The target is a leucine rich repeat protein from Brachyspira.

Target sequence: MTDNDFHKLIKWAENNQAYNISSMTKKQIISAKELNLSTLDINRIPIEIFKLTNIEKLYLSFNYIEKIPKQIKNLKKLKVLDISANNIKVIPKEIFDLEMLEYLNISNNYIDKIDNDIESL

Starting minibinder: MGVFEVFPELKKFDQESVSKYMEPGIEDGILVLDLTGTREEIYNFLLENIEILRLVSDQLVIKIKKKKN

Backbone model:
Amino acid sequence: MTDNDFHKLIKWAENNQAYNISSMTKKQIISAKELNLSTLDINRIPIEIFKLTNIEKLYLSFNYIEKIPKQIKNLKKLKVLDISANNIKVIPKEIFDLEMLEYLNISNNYIDKIDNDIESL
Amino acid sequence: MGVFEVFPELKKFDQESVSKYMEPGIEDGILVLDLTGTREEIYNFLLENIEILRLVSDQLVIKIKKKKN
């Protein structure tokens, strides 16, 4: 994570009232194992989150997120993903690249399909 | 009360082929699917059975147990 990535994430966090993040130093954010972004009126996960490769638990419940980005595969240590109570329709195939993933809560979404390689072409 | 009585939609699975990869359960009224297999097996299982998973998606938690090579 560059200094520019860090400043973008902090600015986003301030604008979205994610004060648990906006109060962190760069060192604290990079070393974070758990992030809670639940109930923040998020409609799009900031891409800088997927540069925080030490995350083991990511909580995104009760937002307005429509898509789990393909960059989810970058979170190689992720064990817990809770994205319940959002607007997700598609499980990206990259979820299955997460070799440590043990728990996926997708309750209260609109799951309709799983991406596959044929459709992504 | 068994899991198939609470979630009758699960009866649409081909029980013989499905039991290899999936063990359904209930925790606090939420359907928990305990999936066991390689990454490719779990992906293909979910892809092949997505229509049934749609019917239960408002109460769905997935637990993954990956087999090692």

All structures and changes in binding described here are computed predictions, and none has been checked by measurement.

The first trial is Ile64Ala. In the binder's third strand, Ile64 rests against the target's Leu101 and pairs its backbone with that of Glu102. The mutant is predicted to bind far worse, and it can no longer be placed reliably on the target. Alanine can make the same backbone hydrogen bonds, so the likely cause is the loss of hydrophobic bulk against Leu101. The starting design remains the current lead.

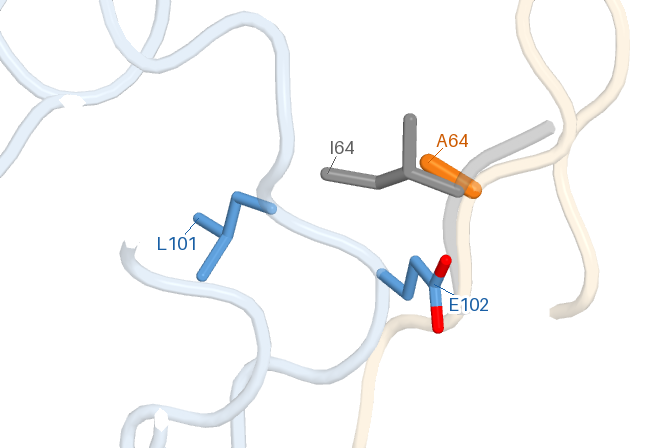
Ile64Ala beside target Leu101 and Glu102, with the old side chain in gray, the new one in orange and target residues in blue. Throughout, dashed lines are the polar contacts of just the one model drawn; the text goes by what most predictions agree on, which may be fewer bonds.

Trial 2, Ile64Leu + Lys66Ile, changes the same isoleucine along with Lys66, which hydrogen-bonds to the backbone of target Leu98. The pair is predicted to be harmless, but brings no gain and is not kept. Leu64 preserves the old contacts, while Ile66 only grazes target Leu98, Glu99 and Leu101. Position 64 seems to need a sizeable hydrophobic side chain more than one exact shape.

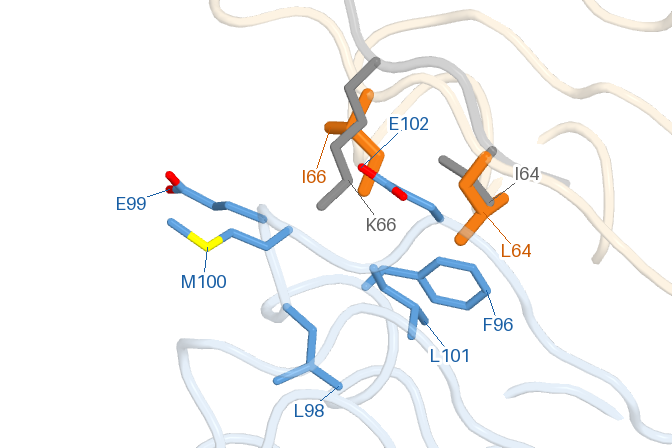
Ile64Leu + Lys66Ile, with target Phe96 and Leu98 through Glu102.

Ile30Leu alters a residue in the binder's second strand that just brushes target Ser107. The result is superior by the score and becomes the current lead. Leu30 lies at the fringe of target Asn105 and Ser107. Elsewhere, binder Leu47 meets target Asn116, binder Ser57 trades its hydrogen bond to the target backbone at Asn108 for one at Ile111, and binder Leu60 loses a bond to target Ser107. The benefit may come from a resettling of the interface.

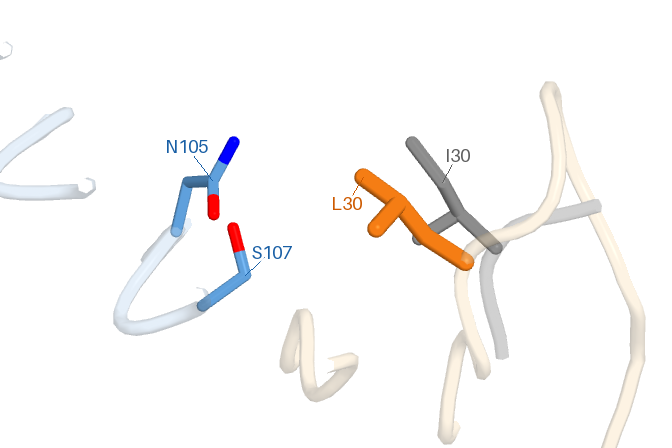
Ile30Leu near target Asn105 and Ser107.

Next comes Gln59Lys, at a binder loop position that has only marginal contact with target Ser107. This mutation is predicted to be helpful and is carried forward. The lysine adds a positive charge but engages Ser107 no more than glutamine did, so the contacts do not explain the gain.

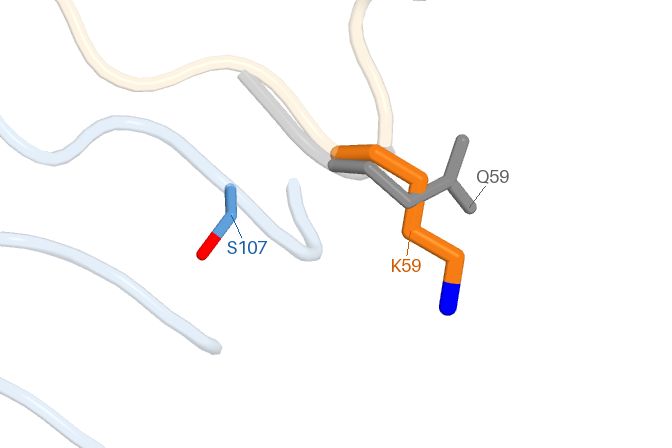
Gln59Lys next to target Ser107.

Trial 5 is Leu60Met. The binder's Leu60 leans on target Ile106 and forms backbone hydrogen bonds with Ile106 and Ser107. The two designs are about level by the score, and leucine stays. Methionine keeps the backbone pairing without the packing against Ile106, which suggests that this particular side-chain contact is dispensable.

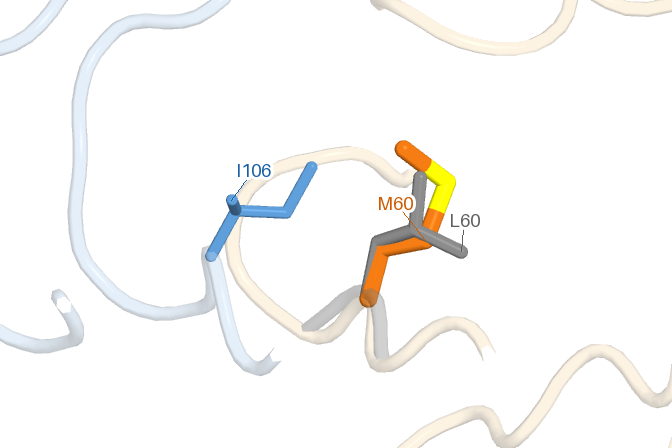
Leu60Met with target Ile106.

Ser57Lys replaces a small binder loop residue that sits against target Ile111 and hydrogen-bonds to its backbone. The variant is predicted to bind much worse and is dropped. Lys57 gives up those interactions and lies against target Tyr110 instead. A long, charged side chain probably cannot fit the close quarters that serine occupies.

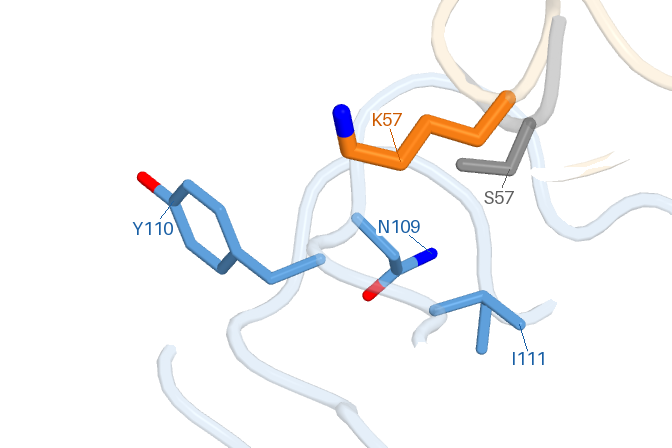
Ser57Lys alongside target Asn109, Tyr110 and Ile111.

With Leu30His, a polar ring replaces the binder leucine that skims target Asn105 and Ser107. This design is inferior by the score, so Leu30 remains. His30 does form a hydrogen bond to Ser107, but binder Leu47 loses its contact with target Asn116. The new bond may not repay the cost of taking a polar group out of water or disturbing nearby packing.

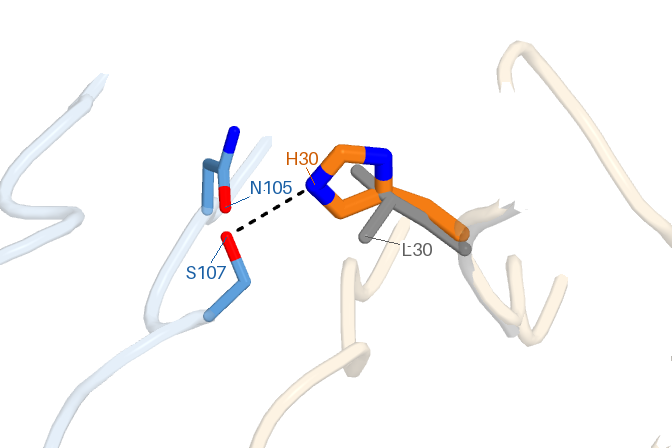
Leu30His near target Asn105 and Ser107.

Trial 8, Phe13Met, concerns a binder loop residue with no consistent contact with the target. The mutant is predicted to bind better and takes over as the current lead. Met13 has no lasting target contact either. An effect on the binder's own fold is possible, but the contacts offer no explanation.

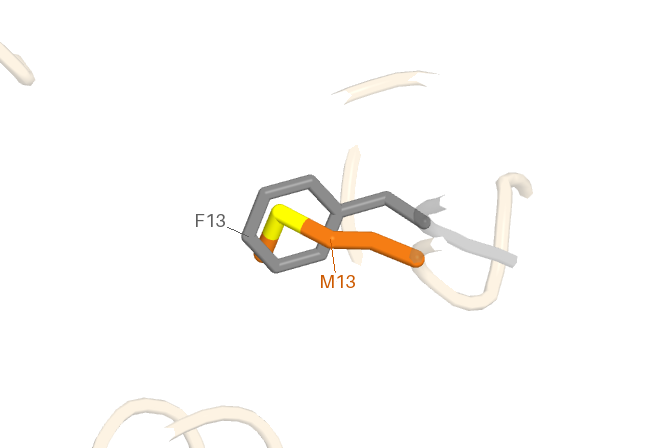
Phe13Met, with no target residue close enough to be drawn.

Leu60Phe + Val61Ala changes neighbors in the binder's third strand. Leu60 touches target Ile106 and pairs with the backbone there and at Ser107, while Val61 lies across target Tyr103 and Asn105. Together the mutations are predicted to be very harmful, and neither is kept. Phe60 still touches Ile106 but loses its backbone bond to it, and Ala61 retains valine's partners. Farther off, binder Arg39 exchanges its hydrogen bonds to the target backbone for a salt bridge with Glu99. The bulky ring may distort the strand pairing, though the smaller alanine could also be responsible.

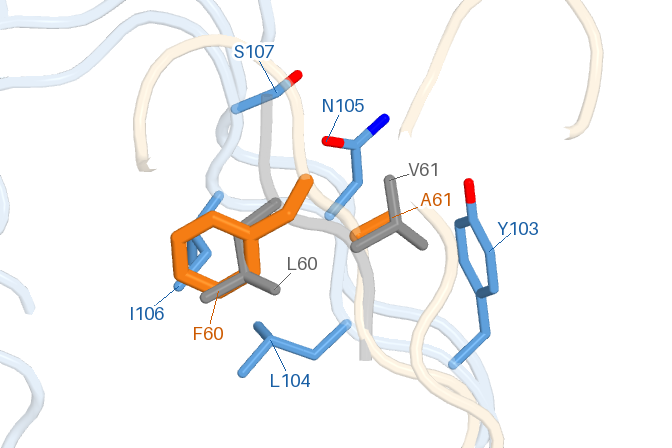
Leu60Phe + Val61Ala opposite target Tyr103 through Ser107.

Leu60Val puts a shorter side chain at the same binder position, against target Ile106. It is predicted to bind worse than the current lead and is set aside. Valine keeps both the packing and the backbone bonds, so no lost contact accounts for the result. Since methionine was tolerated, the position may prefer a longer side chain that does not branch right beside the backbone.

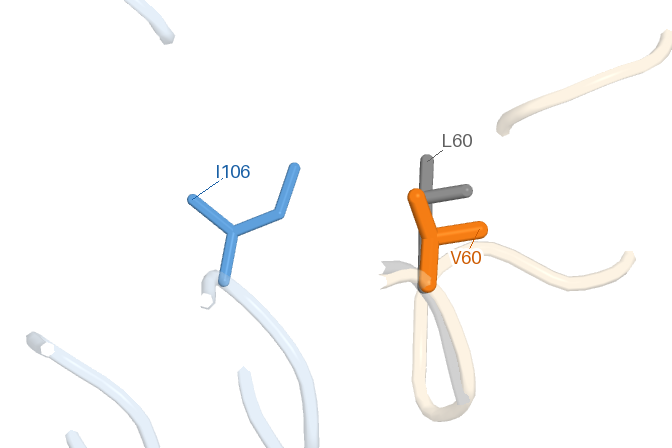
Leu60Val with target Ile106.

Trial 11 combines Arg39Lys + Ser57Asp. In the current lead, Arg39 on the third helix touches target Phe96 and Glu99 and hydrogen-bonds to the backbone of Leu98, Glu99 and Leu101. Binder Ser57 still holds target Ile111. The variant is far inferior by the score and is discarded, with no dependable bound arrangement emerging. Lysine may be unable to reproduce arginine's bonding, and aspartate cannot donate a hydrogen bond as serine's hydroxyl can, but the effects cannot be separated.

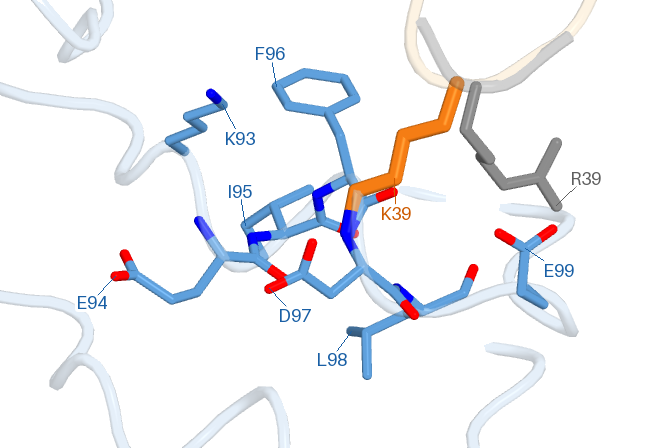
Arg39Lys near target Lys93 through Glu99, with the variant overlaid on the earlier design's pose.

Leu30His now returns in a binder carrying Met13, again replacing the leucine at the edge of target Asn105 and Ser107. The mutation is predicted to be harmful and is left behind. This time histidine merely brushes Ser107. Binder Arg39 loses its bond to target Leu98, and binder Ile50 and Ser57 lose their packing on target Asp112 and Ile111, respectively. Both histidine trials suggest that position 30 influences contacts beyond its own.

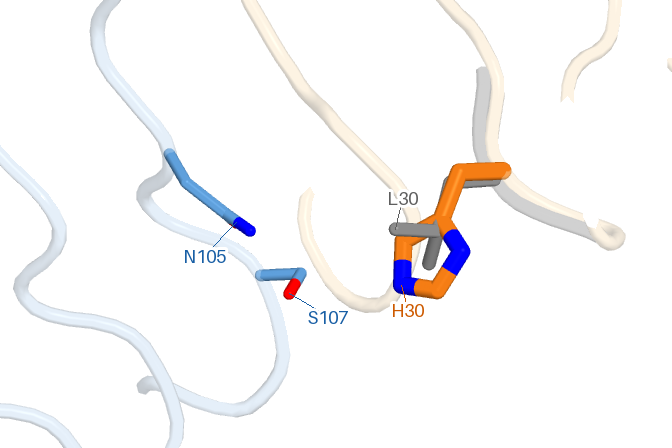
Leu30His shown with target Asn105 and Ser107.

Arg39Phe + Tyr43Asn changes successive turns of the binder's third helix. Arg39 contacts target Phe96 and the loop around Glu99, while Tyr43 spans target Lys93, Phe96 and Ile114 through Asn116, hydrogen-bonding to the backbone of Asp115. The pair is predicted to be helpful, and both mutations enter the current lead.

Phe39 rests on target Glu99, and Asn43 touches target Phe96 and hydrogen-bonds to its backbone. Binder Leu47 and Ile50 now reach Phe96 as binder Ile42 leaves it. Ile50 also moves off target Asp112 and Lys113, and binder Arg54 gains target Ile114. The helix seems to settle more favorably around Phe96, although neither mutation can be credited alone.

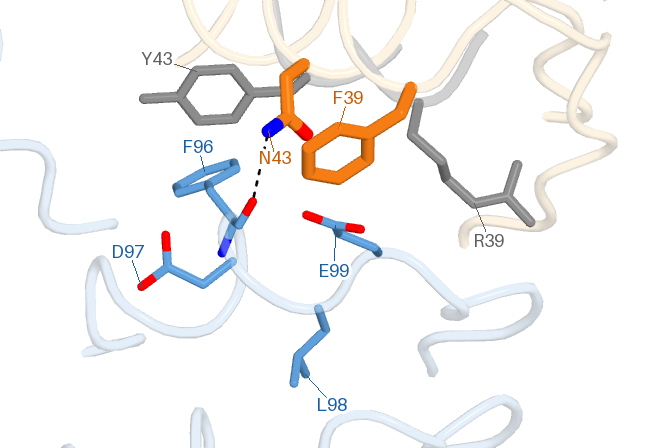
Arg39Phe + Tyr43Asn beside target Phe96 through Glu99, with the old binder overlaid on the new pose.

Trial 14 is Asn43Leu + Val61Tyr, replacing the asparagine bonded to target Phe96 and the valine lying on target Tyr103 and Asn105. The design is predicted to bind far worse and is not retained. Its position on the target is too uncertain to read contacts from. Leucine's side chain cannot make asparagine's hydrogen bond, and tyrosine may crowd the paired strands; either could contribute.

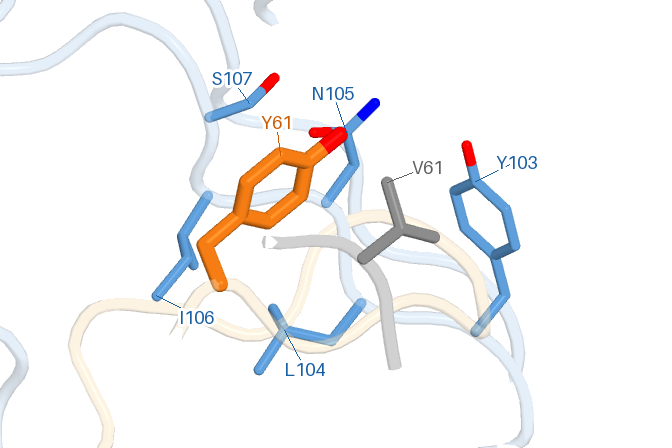
Val61Tyr opposite target Tyr103 through Ser107, with the variant overlaid on the earlier design's pose.

Ile50Glu introduces a charge where the binder helix meets target Phe96 and Ile114. By the score it is inferior, and isoleucine stays. Glu50 still reaches Ile114, but neither it nor binder Leu47 contacts Phe96. A carboxylate is probably a poor partner for this hydrophobic patch.

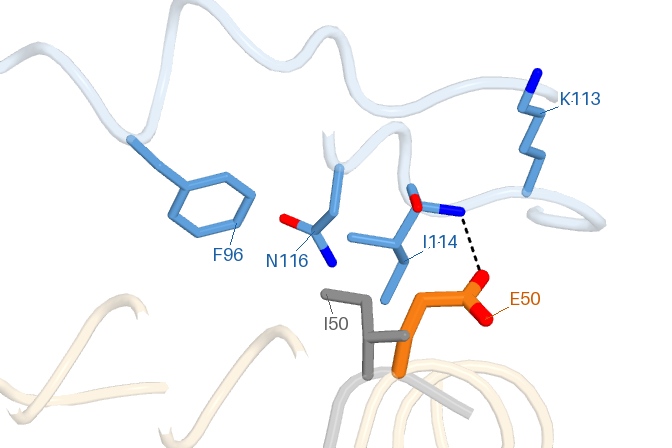
Ile50Glu among target Phe96, Lys113, Ile114 and Asn116.

Arg54Ala shortens a side chain on the binder helix that lies along target Asp112 and Ile114. The mutation is predicted to be harmful and is not adopted. Ala54 scarcely reaches the target, and binder Asn43 and Leu47 lose hold of target Phe96, although binder Ser57 and Ile62 gain contacts with target Ile111 and Leu104, respectively. Arginine's length, and perhaps its charge near Asp112, may help keep the whole helix seated.

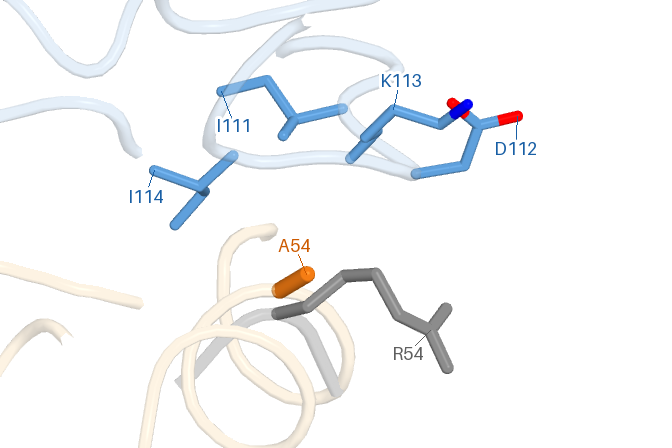
Arg54Ala beside target Ile111 through Ile114.

The best design overall comes from trial 13. It carries Phe13Met + Ile30Leu + Arg39Phe + Tyr43Asn + Gln59Lys and is predicted to bind far better than the starting design.

Final sequence: MGVFEVFPELKKMDQESVSKYMEPGIEDGLLVLDLTGTFEEINNFLLENIEILRLVSDKLVIKIKKKKN

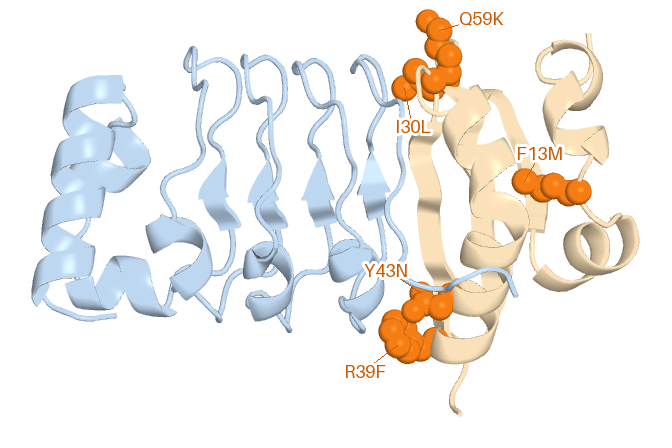
The final complex, with the target in pale blue, the binder in pale orange and the side chains that differ from the start as orange spheres.

For this target, the predictions favor a binder that combines a paired strand with a well-seated helix. Binder residues 58 to 64 hydrogen-bond along the target backbone between Glu102 and Asn108. This stretch does best with leucine or methionine at 60 and isoleucine or leucine at 64. Valine is the safest choice at 61, though its replacements were tried only alongside other mutations. On the helix, hydrophobic Leu46, Leu47 and Ile50 cover target Phe96, Phe39 and Asn43 are favored as a pair, and the long Arg54 reaches target Asp112 and Ile114.

Between helix and strand, the predictions prefer a small serine at binder position 57. They also favor Met13, Leu30 and Lys59, even though these binder residues have little or no contact with the target. The choices they argue against are alanine at 54 or 64, valine at 60, histidine at 30, lysine at 57, and glutamate at 50, where the binder faces the target's hydrophobic patch.